# Mutating a nanobody against a CopY family regulator

The target is a CopY family transcriptional regulator from Lewinellaceae, possibly a single domain of it.

Target sequence: MEIPDPHQLSRRERQIMDLFFQHGELSAQAVQEQLPDAPGYATVRSLLRILEEKGHLSHSKSGRQFIYRPVAGVEKVKHQRLNHLLRTFFGGSISEAVAAFIQDPDNDLRPEELEELDKIIREARDK

Starting nanobody, numbered sequentially rather than by an antibody scheme: DVQLVESGGGLVQPGGSLRLSCAASESISSDEDMAWYRQGPGEQRELVAVIEGNGGEYYADSVKGRFTISRDNAKNMVYLLMSNLRPEDTAVYYCNRDGDAPWGQGTQVTVSS

Folding the sequences together gives this model.
């Protein structure tokens, strides 16, 4: 089974997939309501059909309408996007990315979140 | 039980024009949304253009300004006028309603010198 290739998406198709990664399950109407400069409803339905044929989405019925969801799991997409971000802006270094986040004065990293990070690092060393 | 039949494809030189036609096996409402799609060699099918029942139109970025979708309600036909064709436009072209009908056989467009 081939894994869907996001590099073959048009601009509108990518915008739609980003909505799904942000919101999970959506109907065609919900996609249209949230898409910037949304095209007509029929156009949204046609794009969703194409994304499904490309293997990026699947659907189930809820009453008389389709509810769509991404085929690729959110965790897999998160991993790919994080690795891309690290390579592009931080030299592949997670420590540089974390430092940049902490040093941004607009970020408020709570003490309990710092403790969770410390626990995660300790557990990684103990495996 | 409506079937859609594509026609009008052929071999054309770069910069040329073609008009594709989409006919239904039975009358389709003039308010029905219709779309053209294409699938190039080794490629996945992509949306090309939509004409919505209220007259709204959509074009993929790759064809905007070169292709025009239209309908002729008297003849129960939908058309795709393709101008300034490029080798990248080589594909089998399909028409369909906005997701409800099975795919037809399509019509081959080949753009080559």
């Amino acid at each position: 089974m081939e894994i869907p290739d996001p590099h073959q998406l048009s601009r509108r198709e990518r915008q739609i997939m980003d909505l799904f990664f942000q919101h999970g399950e959506l109907s065609a109407q919900a996609v249209q309501e949230q898409l910037p400069d949304a095209p007509g409803y029929a156009t949204v339905r046609s794009l969703l059909r194409i994304l499904e044929e490309k293997g990026h989405l699947s659907h189930s019925k809820s009453g008389r309408q389709f509810i769509y969801r991404p085929v690729a799991g959110v965790e897999k997409v998160k991993h790919q996007r994080l690795n891309h971000l690290l390579r592009t802006f931080f030299g592949g270094s997670i420590s540089e990315a974390v430092a940049a986040f902490i040093q941004d004065p607009d970020n408020d990293l709570r003490p309990e979140e710092l403790e969770e990070l410390d626990k995660i690092i300790r557990e990684a060393r103990d495996k | 039980d409506v079937q859609l039949v594509e026609s009008g494809g052929g071999l054309v030189q770069p910069g040329g024009s073609l008009r594709l036609s989409c006919a239904a096996s039975e009358s389709i409402s003039s308010d029905e949304d219709m779309a053209w799609y294409r699938q190039g060699p080794g490629e996945q099918r992509e949306l090309v253009a939509v004409i919505e029942g209220n007259g709204g139109e959509y074009y993929a970025d790759s064809v905007k300004g070169r292709f025009t979708i239209s309908r002729d309600n008297a003849k129960n036909m939908v058309y795709l006028l393709m101008s300034n064709l490029r080798p990248e436009d080589t594909a089998v072209y399909y028409c369909n309603r906005d997701g409800d009908a099975p795919w037809g056989q399509g019509t081959q467009v080949t753009v080559s010198s």

All structures and binding changes here come from a computer model's assessment of each variant's interface, not from measurement.

## The CDR loops near target A42 and T43

How does the starting nanobody respond to D33->Y/E52->Q/R97->Y?

Prediction: The combination is computed to be strongly unfavorable. In the template, the best design so far, D33 of CDR1 rests against target A42. E52 of CDR2 lies against target G40 and A42 and hydrogen-bonds to the G40 backbone and T43, while R97 of CDR3 only grazes target R49. The variant has no reliable modelled pose, so the loss cannot be traced to any one mutation.

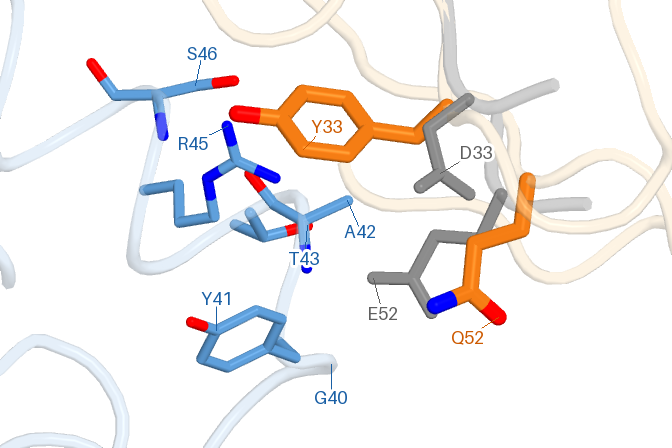
E52->Q and D33->Y are laid onto the template's pose near target G40, A42 and T43, with old side chains gray, new ones orange and target residues blue. The close-ups each come from a single predicted structure, whose polar contacts are dashed; the text counts only contacts that most of the models share.

What does Y58->F/D98->N/D100->N do?

Prediction: These mutations are computed to be about neutral. In CDR2, F58 keeps the tyrosine's contact with target T43 and adds one with R12. In CDR3, N98 gives up the aspartate's salt bridge to target R45 and its packing on A42. N100 gains a hydrogen bond to target R49, but binder A101 loses its bond to that arginine and W103 stops packing on it. Gains and losses may cancel, and the template stays.

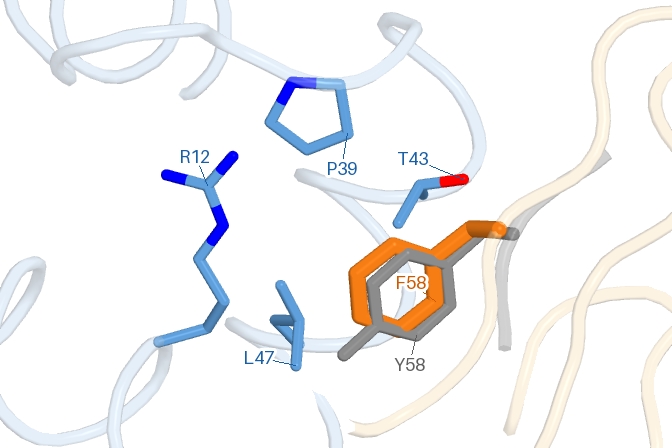
Y58->F is shown with target R12, P39, T43 and L47.

How does E52->Y/Y58->L/D100->E fare?

Prediction: It is computed to be highly unfavorable. A bulky ring replaces the hydrogen-bonding glutamate, leucine replaces the ring lying on target T43, and the acid grazing target R49 grows longer. No dependable pose emerges to show which matters most.

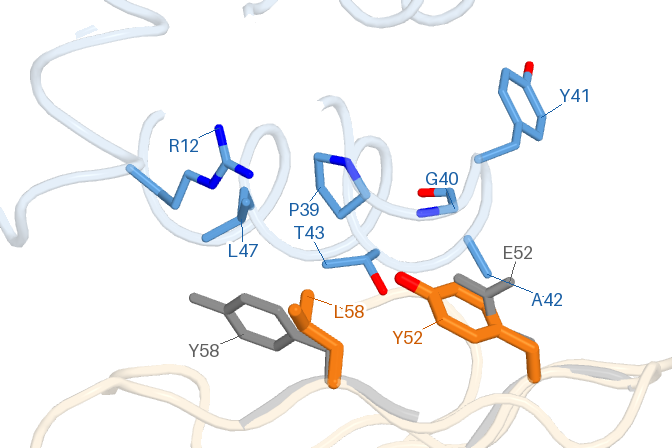
E52->Y and Y58->L are superimposed on the template's pose near target R12, G40 and T43.

What happens with E52->Q/Y58->Q, both in CDR2?

Prediction: The pair is computed to be very unfavorable, and the model cannot place the nanobody with confidence. Glutamine keeps the length of E52 but lacks its charge, and at position 58 it removes the aromatic face against target T43. Either could be costly.

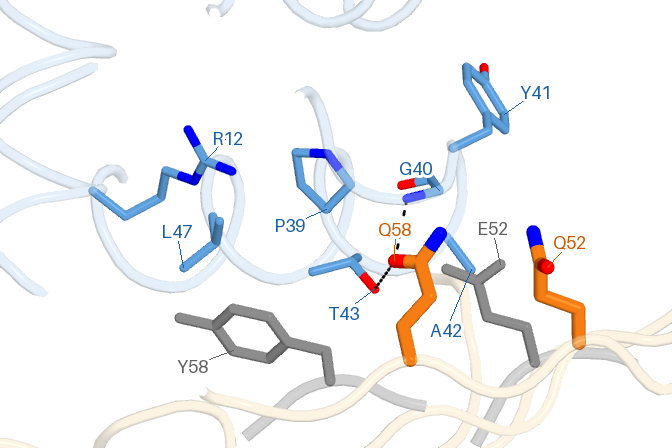
E52->Q and Y58->Q appear beside target R12, G40, A42 and T43.

## CDR3 and CDR2 along the target helix

What is the effect of G99->V/A101->G in CDR3?

Prediction: This variant is computed to be favorable and becomes the template. G99 only brushes target R49, whereas V99 packs against target R45 and S46 and hydrogen-bonds to R49 through its own backbone. G101 retains the alanine's backbone bond to target R49, which needs no side chain. The valine plausibly fills space along the helix, though the two mutations are not tested separately.

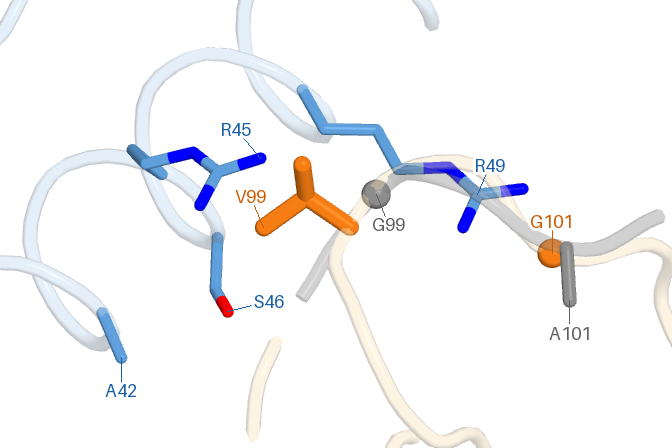
G99->V and A101->G are shown with target A42, R45, S46 and R49.

What follows from E52->D alone?

Prediction: Shortening this CDR2 side chain is computed to be unfavorable. The template's E52 packs on target G40 and A42 and hydrogen-bonds to T43, including its backbone. D52 merely skims target A42, and binder V99 loses contact with target S46. Since the charge is unchanged, reach appears to matter: aspartate is one methylene shorter.

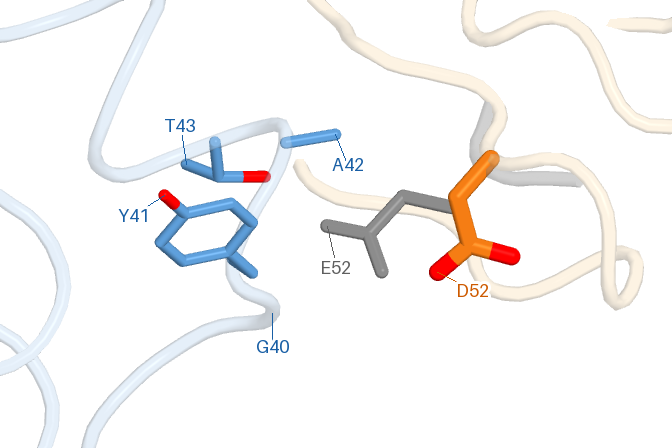
E52->D is drawn next to target G40, Y41, A42 and T43.

How does CDR3 take N96->L/D98->N/D100->N?

Prediction: The set is computed to be favorable, and all of it enters the template. Before and after, these positions make only glancing contacts: 96 with target R49, 100 with R45 and R49, and 98 with R49 as aspartate but R45 as asparagine. Binder V99 also loses its packing on target S46. The contacts do not explain the gain, and removing acids beside arginines is not an obvious route to one.

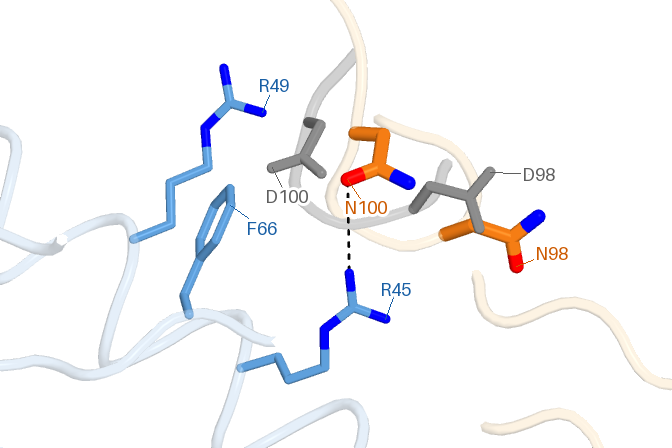
D100->N and D98->N are shown with target R45, R49 and F66.

## CDR1 and the flanks of the other loops

What does I28->L in CDR1 change?

Prediction: The swap is computed to be essentially neutral and is not kept. Neither residue makes lasting contact with the target, and the two are alike in size and hydrophobicity.

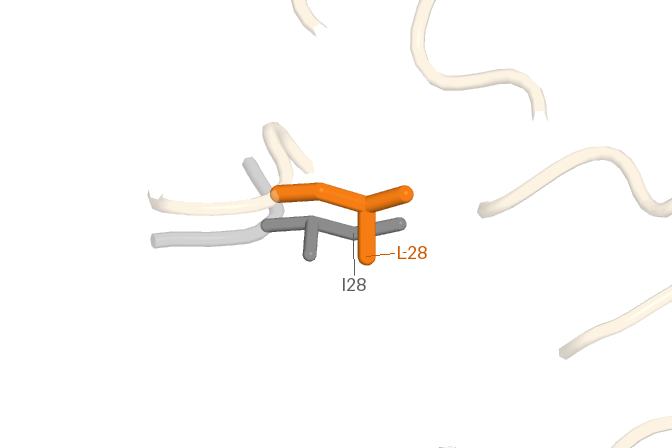
I28->L is shown with no target residue close enough to draw.

What results from A35->T/V50->M/N98->D?

Prediction: Together they are computed to be strongly unfavorable, leaving no trustworthy pose. In the template, A35 of CDR1 has no consistent target contact, V50 of CDR2 sits against target T43, and N98 grazes target R45. Methionine might crowd T43, but the other mutations could equally be responsible.

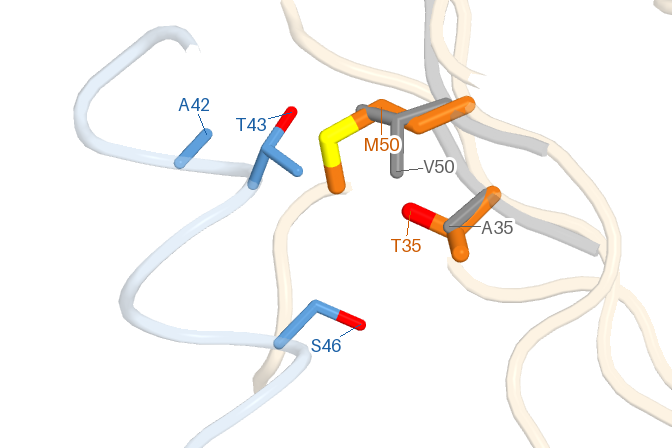
V50->M and A35->T appear near target A42, T43 and S46.

How does L96->V at the base of CDR3 compare with the template?

Prediction: It is computed to be roughly neutral, so leucine stays. Both side chains just brush target R49. Elsewhere, binder V99 gains packing on target A42 and loses it on R49, while binder Y37 and E52 lose hydrogen bonds to target S46 and the G40 backbone, respectively. These shifts have little net effect.

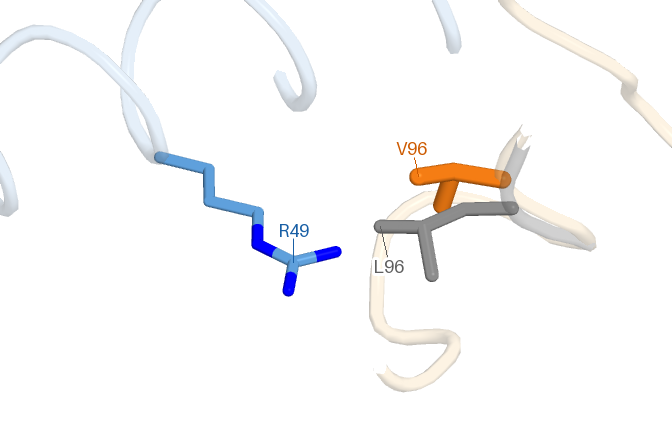
L96->V is shown beside target R49.

What about M34->L/L96->N?

Prediction: This pair is computed to be about neutral, and the template is unchanged. Position 34 in CDR1 has no regular target contact with either residue, and N96 grazes target R49 as leucine does. Such tolerance at 96 hints that the earlier gain from N96->L/D98->N/D100->N owes little to the leucine.

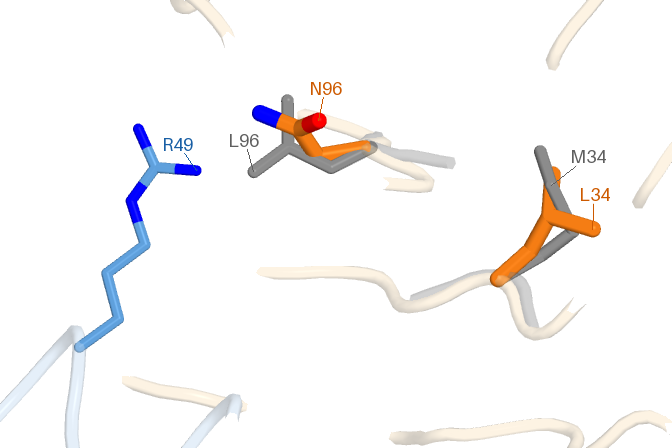
L96->N and M34->L are drawn with target R49.

What does D33->S in CDR1 do by itself?

Prediction: Serine is computed to be favorable and joins the template. It touches target A42 more lightly than aspartate does, yet binder Y37 gains packing on target S46, and binder E52 trades its hydrogen bond to the target G40 backbone for one to the A42 backbone. Removing an acid near E52 may let that glutamate settle better against the helix.

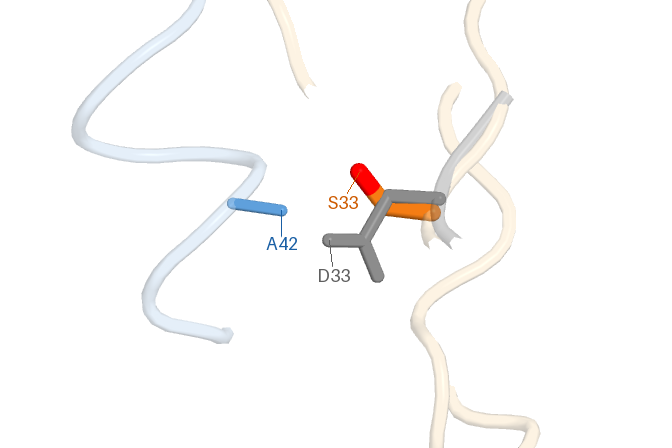
D33->S is shown next to target A42.

## CDR2 and its neighbors at target G40 to T43

How does E52->N/N98->D turn out?

Prediction: The variant is computed to be very unfavorable. D98 forms a salt bridge with target R45, which N98 only skims, and binder Y58 gains contact with target P39. However, N52 keeps none of the glutamate's packing or hydrogen bonds at target G40, A42 and T43, and binder V99 comes off target R49. Given the result for E52->D, the short side chain at 52 is the likelier cause.

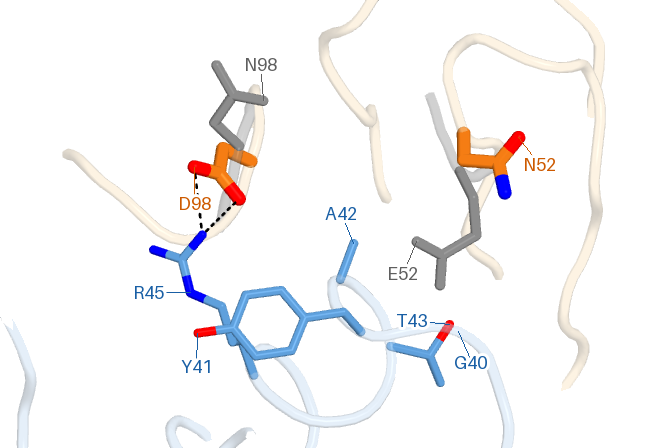
E52->N and N98->D are shown with target G40, A42, T43 and R45.

What happens with E52->Y on its own?

Prediction: This single mutation is computed to be strongly unfavorable, with no credible pose. Target A42 and T43 lie at the start of a helix, where exposed backbone NH groups typically welcome a carboxylate. A large, neutral ring probably cannot reproduce the glutamate's hydrogen bonds there.

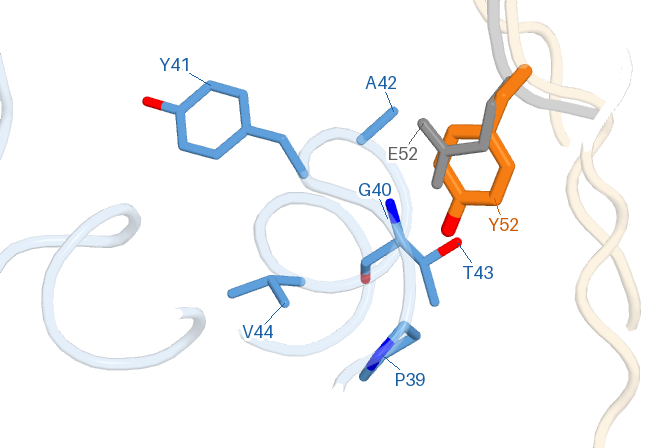
E52->Y is laid onto the template's pose beside target P39 through V44.

What is the outcome of S33->G/V50->N?

Prediction: These mutations are computed to be highly unfavorable. G33 grazes target A42 as serine does. N50 still packs on target T43 and even adds a hydrogen bond to it, while binder V99 loses its packing on target R49. The contacts hardly account for so large a loss. Burying a polar amide may be costly, or glycine may loosen CDR1.

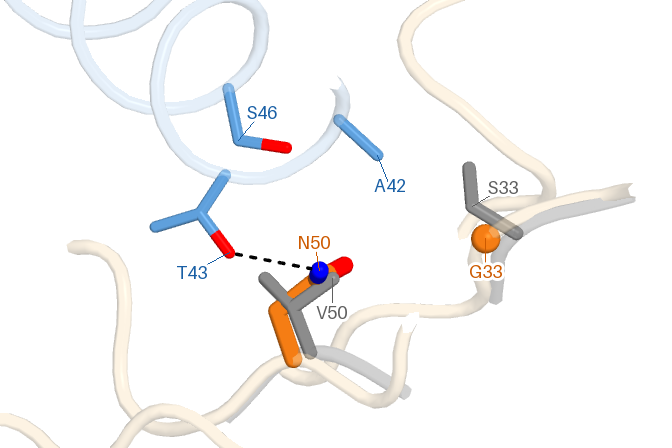
V50->N and S33->G appear with target A42, T43 and S46.

How does the template respond to E52->W/V99->E/N100->Q?

Prediction: The combination is computed to be very unfavorable, and the model finds no convincing pose. Tryptophan removes the carboxylate at target A42 and T43. Glutamate puts a charge where valine packs against target A42, R45 and R49, and glutamine lengthens a side chain that hydrogen-bonds to target R45. Their effects cannot be separated, although every variant that replaces E52 is predicted to bind less well.

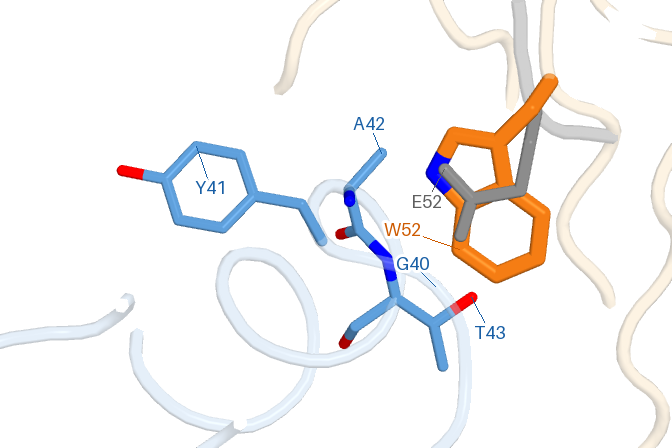
E52->W is superimposed on the template's pose near target G40, Y41, A42 and T43.

## The complete interface

The best design carries D33->S/N96->L/D98->N/G99->V/D100->N/A101->G. It is computed to be far more favorable than the start, and its interface is modelled with confidence.

Final sequence: DVQLVESGGGLVQPGGSLRLSCAASESISSDESMAWYRQGPGEQRELVAVIEGNGGEYYADSVKGRFTISRDNAKNMVYLLMSNLRPEDTAVYYCLRNVNGPWGQGTQVTVSS

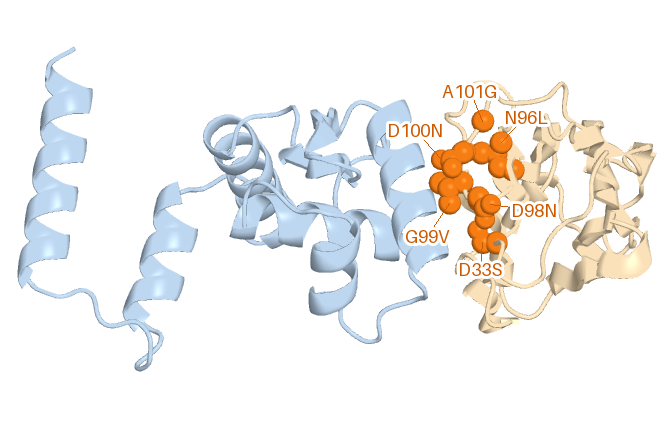
The whole final complex is shown with the target pale blue, the binder pale orange and the side chains that differ from the start as orange spheres.

## What the target wants from a binder

The predictions favor, above all, glutamate at binder position 52, long enough to hydrogen-bond to target T43 and the backbone of A42 and T43. Nearby, they favor serine over aspartate at 33. The best design covers target T43 with a compact hydrophobic V50 and an aromatic Y58, and phenylalanine seems tolerated at 58.

In CDR3, the favored arrangement packs V99 against target A42, R45 and R49. The backbones of binder V99 and G101 hydrogen-bond to target R49, and binder N100 bonds to target R45. Neutral amides at 98 and 100 suit this loop, though neither is tested alone, while position 96 is permissive.

The framework supplies much of the remaining modelled interface, untested by mutation. Binder Y37 and L47 lie against target S46, with Y37 also reaching target I50 and binder L47 meeting target L47. Binder Q44 contacts target H7 and K54, and W103 packs on target R49 and hydrogen-bonds to E53. Salt bridges join binder R45 to target E53 and binder D61 to target R11.

The predictions argue against shortening E52 or replacing it with a ring and, less directly, against neutralizing it or replacing V50. An added salt bridge or hydrogen bond does not by itself signal better predicted binding.